Minibinder design against a phage tail terminator family protein

The target is a phage tail terminator family protein from the Bacillus cereus group, possibly a single domain of it. The site is a face of β-strands and adjoining loops, with a largely nonpolar patch beside more polar ground.

Target sequence: MNTNYETENVMQTYEDALVAKLLEIFPTYDIFTAVSGQQLTDNCLVVDIRLSNLQRESESVQRRTIMTDIGVMSTEGEYAVENKLMSITHLSFGNITKVIKSARFNKVDGLYHLTFSIYLTEIL

Starting binder, 69 residues: VDKEAEFAFLVFFRRFLLALARSGVNSSRVRAGFRYWRSQVKEFVRENPDYSDDDFDDDDDDALLRLRR

Here is the predicted structure of the unmutated complex.
């Protein structure tokens, strides 16, 4: 299905849906999506959302990818945080529902990271 | 494409660690995180010689972190 992408609108809609999902999973955590020098906390998530450069698939078809990185500082147990992050299997934003592909999870001594990509296809 | 995603992650993770350090949250975990980060950068540069250690000192200010709660 061909999806239009007025880039600001889609990215803001995506960010809002992701934050809402994270608040469901981590209701007592602070969630940060952009920086103004704020104090991070013992239970927080930091979200970085980027739209990739265009990927040409043909002269008439191109793809953009929404790349997401989530960092977590947490006082909870490692398995609890991992299970919560791995429960993110799909996101609905606007009229779009996407299954999360190629999720990568890492943990380093109580710091956690999840990365995944969602792609948007455009016919020129 | 894959190297650009890994590069962006490494830039992000450094900023995350710096923000934690500035906040004074659990300094021993933050130091372990920096050790992990440095090893990942070293491996990335080894595999991608067009990059250098200086490429990870992105000074674009902090519009990337915003409280949403």
């Amino acid at each position: 299905m061909n999806t239009n992408y007025e880039t600001e609108n889609v990215m803001q809609t995506y960010e809002d849906a992701l934050v809402a999902k994270l608040l469901e999973i981590f209701p007592t955590y602070d969630i940060f999506t952009a920086v103004s020098g704020q104090q991070l906390t013992d239970n927080c998530l930091v979200v970085d959302i980027r739209l990739s450069n265009l990927q040409r698939e043909s002269e008439s078809v191109q793809r953009r990818t929404i790349m997401t990185d989530i960092g977590v500082m947490s006082t909870e147990g490692e398995y609890a945080v991992e299970n919560k992050l791995m429960s993110i299997t799909h996101l609905s934003f606007g009229n779009i529902t996407k299954v999360i592909k190629s999720a990568r999870f890492n943990k380093v001594d109580g710091l956690y990271h999840l990365t995944f990509s969602i792609y948007l296809t455009e016919i020129l | 494409v894959d190297k650009e995603a890994e590069f962006a992650f490494l830039v992000f993770f450094r900023r995350f660690l710096l923000a934690l350090a500035r906040s004074g949250v659990n300094s021993s975990r933050v130091r372990a995180g920096f050790r992990y980060w440095r090893s990942q950068v070293k491996e990335f540069v080894r595999e991608n010689p067009d990059y250098s250690d200086d490429d990870f000192d992105d000074d674009d200010d902090d519009a990337l972190l915003r409280l949403r709660r």

The binder's first helix lies across the site, with its Phe12 and Phe16 against target Val46 and Gly71. All structures and binding outcomes here are predictions, with no measurement behind them.

Variant 1. A63D leaves predicted affinity about the same. Binder Ala63 only grazes target Val35, and the aspartate finds no steady partner. The starting binder remains the working design.

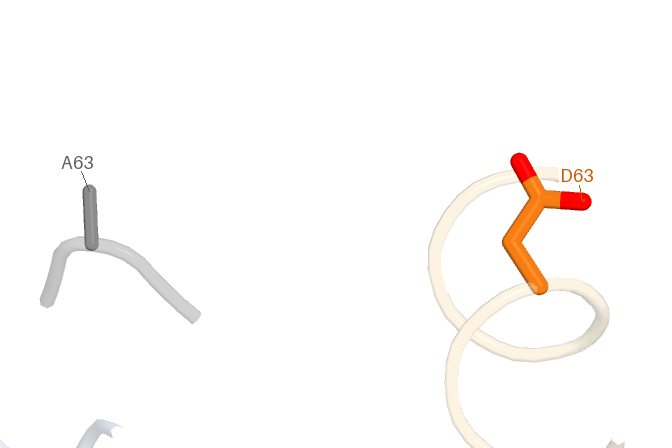
A63D, with the old binder overlaid on the new pose and no target residue near enough to draw; close-ups show old side chains gray, new ones orange and target residues blue. Dashes in these pictures mark polar contacts in a single prediction; some don't hold up in repeat predictions, and the text doesn't count them.

Variant 2. A32V makes no real difference to predicted binding and is not kept. The alanine brushes target Val108 and Asp109, while the larger valine brushes only Asp109.

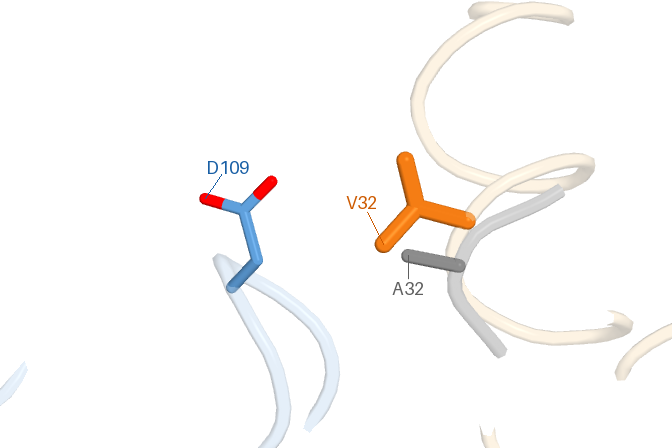
A32V beside target Asp109.

Variant 3. With V1Y+L20R+D62E+R66E, predicted affinity falls sharply and no reliable pose emerges. Only binder Leu20 had substantial contacts, with target Leu40 and Met73. A long, charged arginine may suit that nonpolar spot poorly, though the swaps cannot be separated.

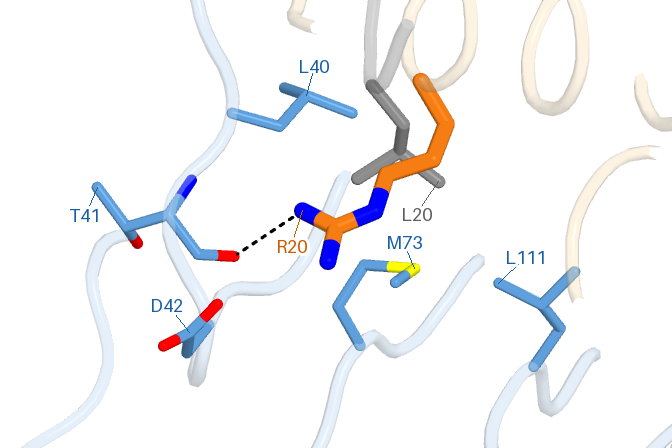
L20R near target Leu40, Met73 and Leu111.

Variant 4. A5T+L20I+R66Q is predicted to destabilize the complex severely, leaving its geometry uncertain. Isoleucine keeps position 20 nonpolar but branches near the backbone, which might crowd target Leu40 and Met73. The other swaps, at lightly touching positions, could also contribute.

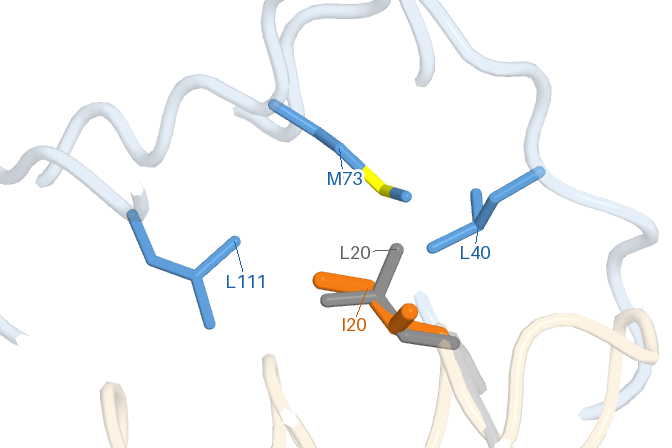
L20I among target Leu40, Met73 and Leu111.

Variant 5. V1M+A5E+R29P is predicted to strengthen binding and becomes the working design. Binder Met1 reaches target Arg104 and Thr115, where valine had no steady contact. Glu5 rests on target Met67, which alanine only grazed, and hydrogen-bonds to Ser117. Pro29 trades arginine's hydrogen bonds to the backbone of target Ser74 and Asp109 for packing against Met73 and Leu111. Any of these could supply the gain.

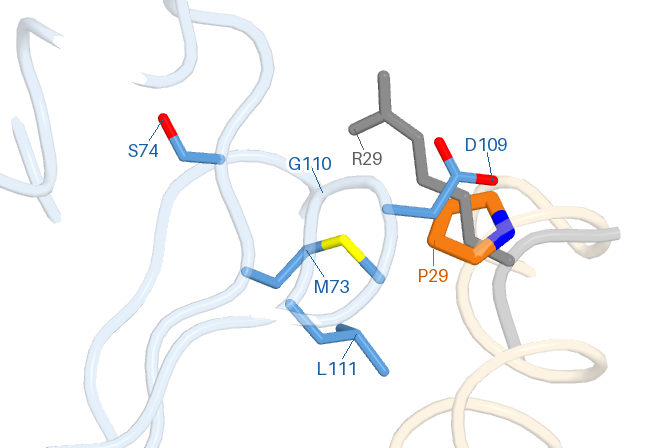
R29P with target Met73, Ser74, Asp109, Gly110 and Leu111.

Variant 6. Predicted affinity falls steeply with F16V+G33F+A63I, and no dependable pose is found. Valine probably cannot fill the space that binder Phe16 occupies over target Val46, Gly71 and Val72. The new ring at position 33 might also crowd target Val108 and Leu111.

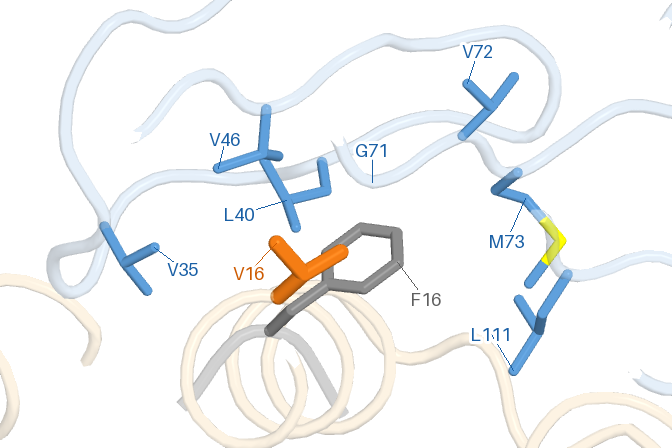
F16V, overlaid on the earlier pose, near target Val46, Gly71 and Val72.

Variant 7. F16I+L20Y+P29N+A63I is predicted to weaken binding greatly, and the binder cannot be placed with confidence. It removes the ring at 16, enlarges 20 and makes 29 polar, all around the patch at target Val46 and Met73. No single swap can be blamed.

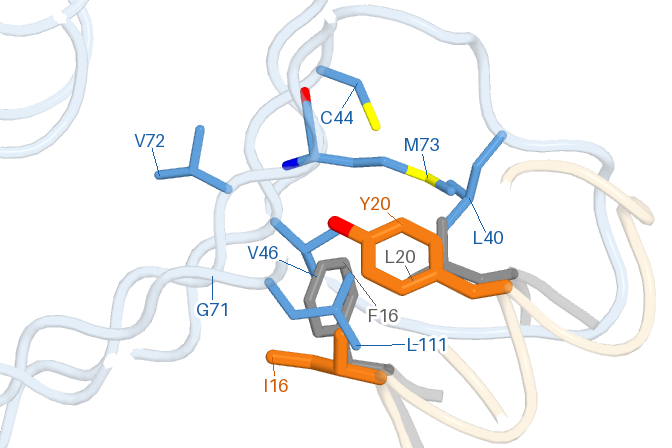
L20Y and F16I near target Leu40, Val46, Gly71 and Met73.

Variant 8. E5F is predicted to destabilize the complex. Phenylalanine keeps contact with target Met67 and adds Thr115, but cannot hydrogen-bond to Ser117. The pose shifts, and binder Met1 leaves target Arg104. New contacts elsewhere apparently fail to compensate, suggesting that glutamate's polar tip matters.

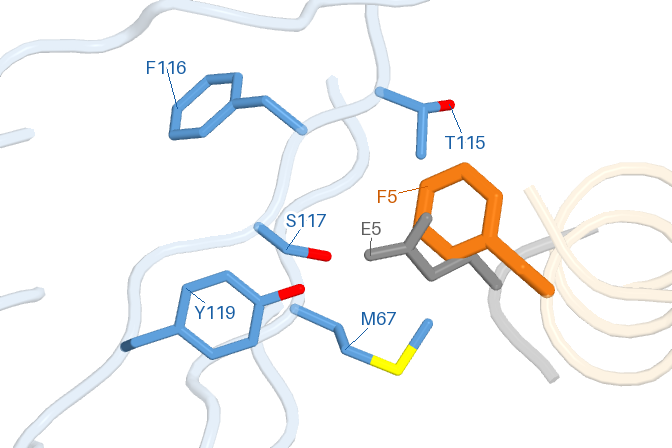
E5F beside target Met67, Thr115, Ser117 and Tyr119.

Variant 9. Predicted affinity rises with L20A, which joins the working design. Leucine lay against target Leu40 and Met73, whereas alanine meets Leu111 in a shifted pose. Binder Glu4 gains target Ser52 and a hydrogen bond to the Asn53 backbone, and Glu5 gains Thr65. A small side chain may let the helix seat better, consistent with the poor showing of variants carrying arginine, isoleucine or tyrosine here.

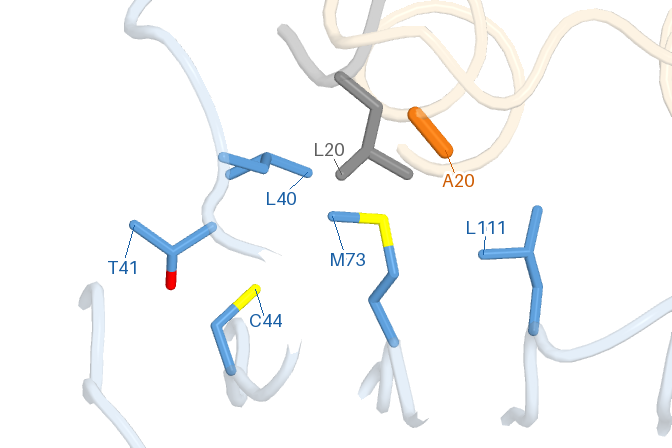
L20A among target Leu40, Met73 and Leu111.

Variant 10. E4Y is predicted to weaken binding. Tyrosine still lies against target Ser52 and Met67 but loses glutamate's hydrogen bonds to Asn53. Packing alone seems insufficient at this polar edge.

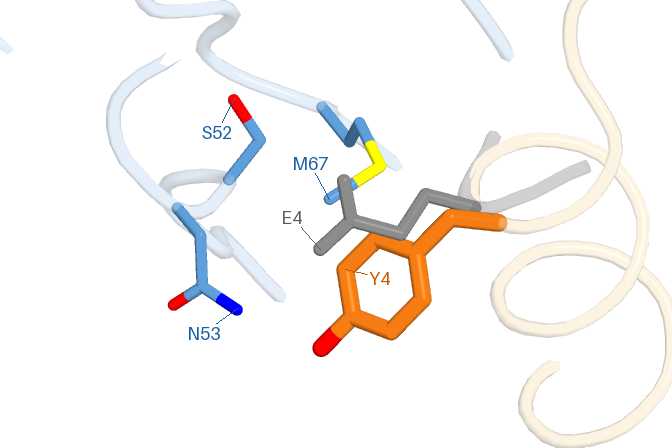
E4Y beside target Ser52, Asn53 and Met67.

Variant 11. Predicted affinity holds roughly level with A19L, so the working design stands. Leucine keeps alanine's contact with target Leu40 and adds Gly37, while binder Arg15 no longer sits near the like charge of target Arg50. Neither change brings a clear benefit.

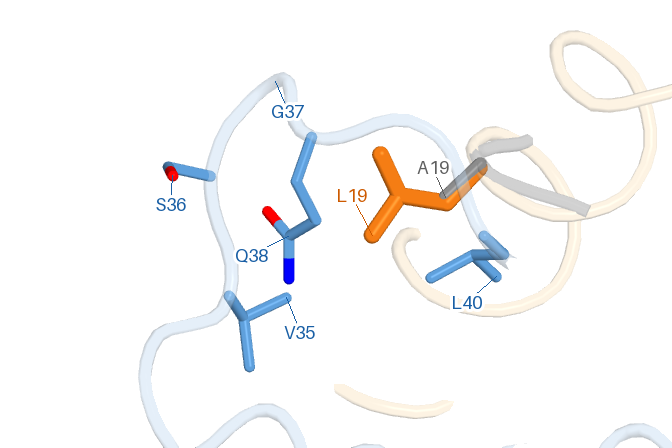
A19L along the target loop from Val35 to Leu40.

Variant 12. E5N+A19D+R22I+P29R brings a large fall in predicted affinity, with no trustworthy pose. Asparagine may be too short for binder Glu5's hydrogen bonds to target Ser117 and Tyr119, and Asp19 puts a charge where alanine met target Leu40. Both are plausible causes, but neither is isolated.

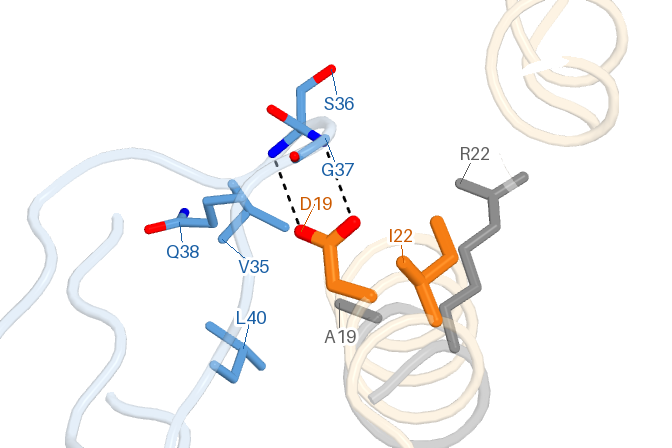
A19D and R22I near target Gly37, Gln38 and Leu40.

Variant 13. E4D+F9I+S23L is predicted to destabilize the complex badly, and its pose is unresolved. The swaps shorten the side chain reaching target Asn53, remove the ring lying on target His113 and Thr115, and delete the hydroxyl bonded to the target Leu40 backbone. Their separate costs are unknown.

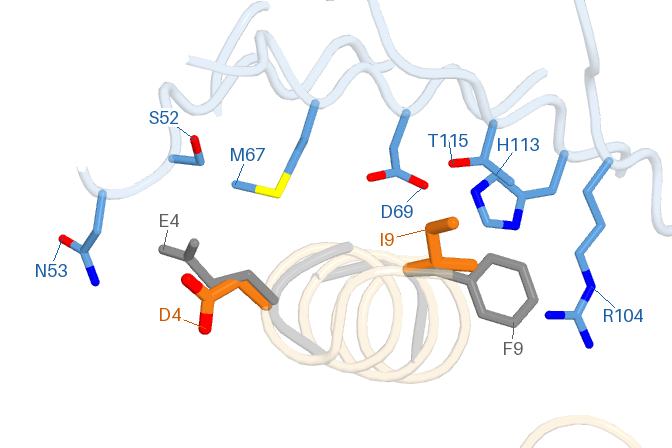
F9I and E4D, overlaid on the earlier pose, near target Asn53, Met67, His113 and Thr115.

Variant 14. With E4R, predicted affinity falls. Arginine only skims target Asn53, Gln55 and Met67, giving up glutamate's hydrogen bonds. The pose shifts, and binder Glu5 loses its bond to target Tyr119. As with tyrosine, losing the hold on Asn53 is a likely cause.

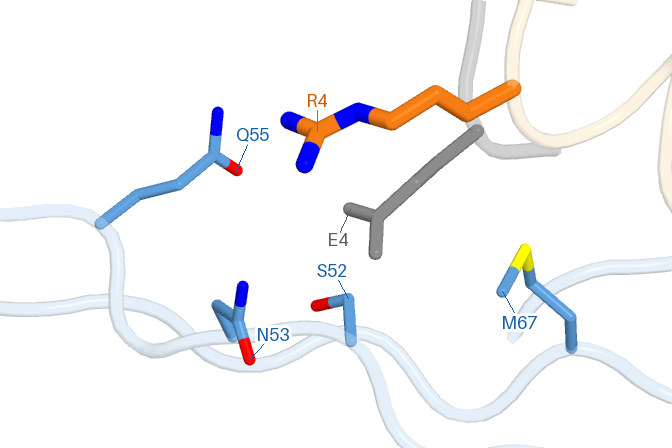
E4R near target Ser52, Asn53, Gln55 and Met67.

Variant 15. F16Y is predicted to weaken binding. The added hydroxyl hydrogen-bonds to the backbone of target Val72 and Tyr112, but the ring loses Leu40, and binder Val25 loses target Met73. The new bonds may not repay the cost of burying a polar group and disturbing the packing.

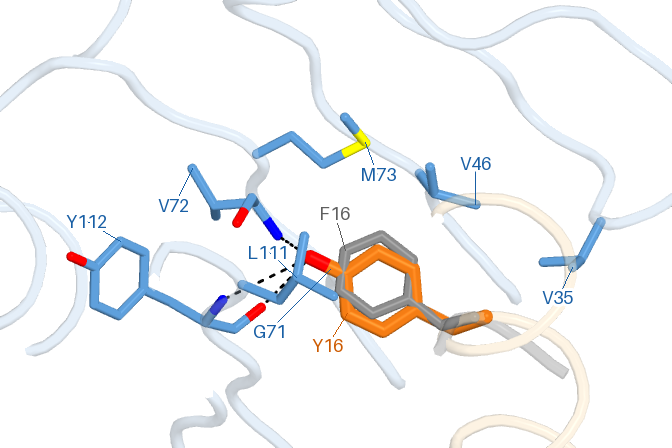
F16Y among target Val46, Val72, Met73, Leu111 and Tyr112.

Variant 16. F9S is predicted to stabilize the complex and is carried forward. The ring lay across target Arg104, Asn106, His113 and Thr115; serine instead hydrogen-bonds to Asp69 and Thr115. The pose shifts, forming a salt bridge from binder Glu6 to target Arg104 while binder Glu4 loses its bond to the target Asn53 backbone. A small hydroxyl appears to suit this polar stretch better than a ring.

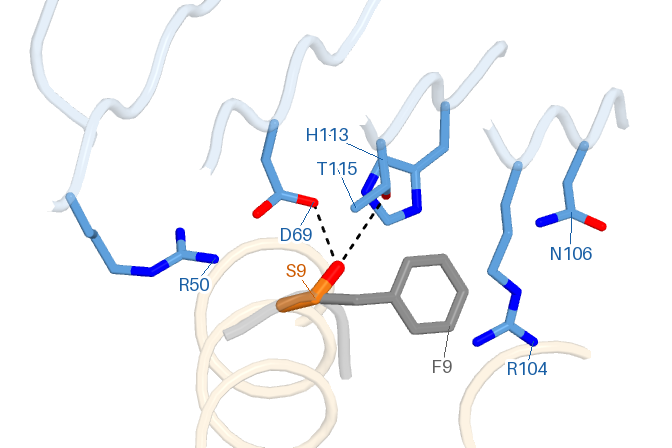
F9S near target Asp69, Arg104, His113 and Thr115.

Variant 17. Predicted affinity falls a long way with S9A+F12A+F16M+Y36F. Ala12 retains target Asp48 and Asp69 but loses much of the ring's footprint, including Val46, Gly71 and His113. Met16 likewise covers less, keeping Val46 and Gly71. Positions 9 and 36 also lose hydrogen bonds. Thinner central packing is the likeliest explanation, though no swap is tested alone.

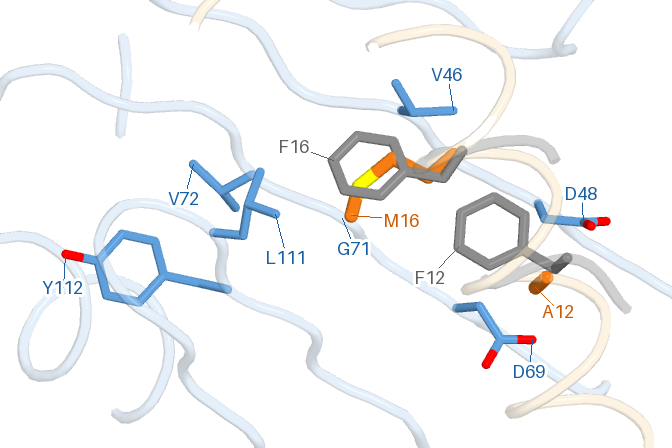
F16M and F12A over target Val46, Asp48, Asp69 and Gly71.

Variant 18. A19L+R22K+D54E+R66E is predicted to strengthen binding and becomes the working design. Binder Leu19 spreads from target Leu40 to Val35 and Gly37, Lys22 leaves target Gly37, and position 54 stays out of contact. Glu66 forfeits arginine's bonds to target Glu15 and Thr33. As the pose shifts, binder Glu4 regains the target Asn53 backbone, while Ser9 loses target Asp69 and Glu6 its salt bridge. A19L alone was neutral in an earlier background, so the source of the gain is unclear.

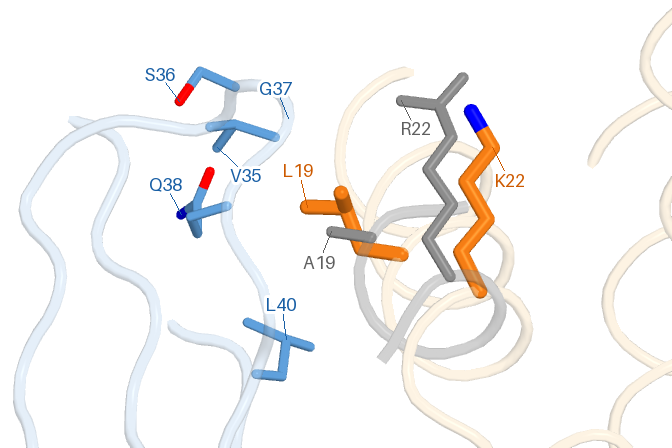
A19L and R22K beside target Val35, Gly37 and Leu40.

Variant 19. S28E+Y36A+K42E is predicted to weaken binding and is dropped. None of these positions had a steady target contact, and Ala36 only grazes target Val108. Binder Glu4 loses its hold around target Asn53 while Glu6 and Ser9 regain bonds, but the contacts do not clearly explain the fall.

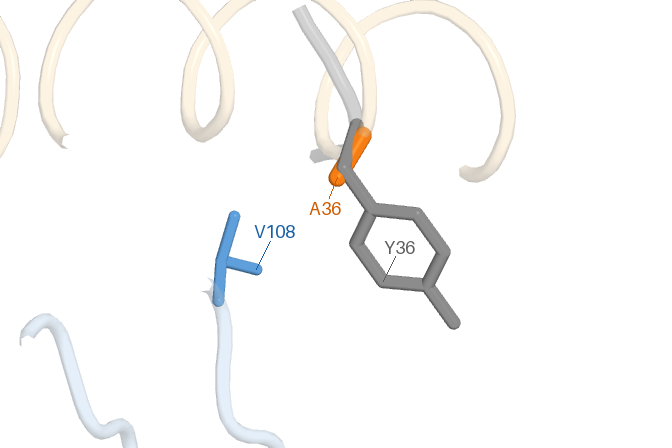
Y36A near target Val108, with the old binder overlaid on the new pose.

The best design is variant 18, carrying V1M+A5E+F9S+A19L+L20A+R22K+R29P+D54E+R66E. It is predicted to bind far better than the start, with a confidently modelled interface.

Final binder: MDKEEEFASLVFFRRFLLLAAKSGVNSSPVRAGFRYWRSQVKEFVRENPDYSDEDFDDDDDDALLELRR

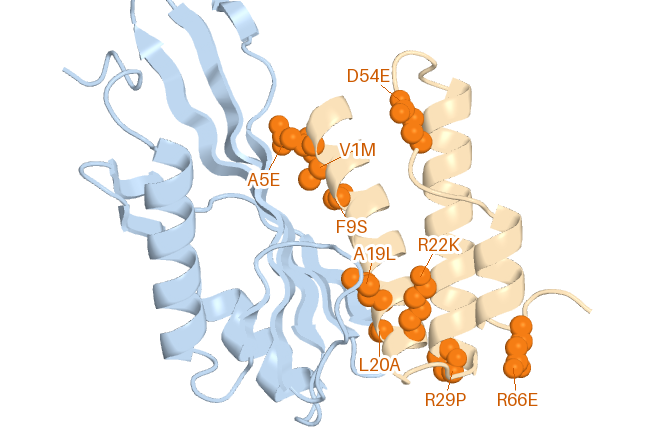
The final complex, with the target pale blue, the binder pale orange and side chains that differ from the start as orange spheres.

The predictions favor a first helix centered on binder Phe12 and Phe16, covering the target around Val46 and Gly71, with Phe13 and Leu17 against target Val108. The evidence is firmest for Phe16, where even tyrosine is worse; Phe12 is changed only alongside other swaps. Small residues are favored nearby: alanine at 20, against target Leu111, and serine at 9, beside target Thr115.

At the helix's start, the predictions favor glutamates at 4 and 5, which lie on target Met67 and hydrogen-bond to Asn53, Ser117 and Tyr119. At its other end, position 19 accepts alanine or leucine, and Ser23 bonds to the target Leu40 backbone. They argue against aromatics at 4, 5 or 9, arginine at 4, bulk at 20 and, less certainly, smaller residues replacing the central rings.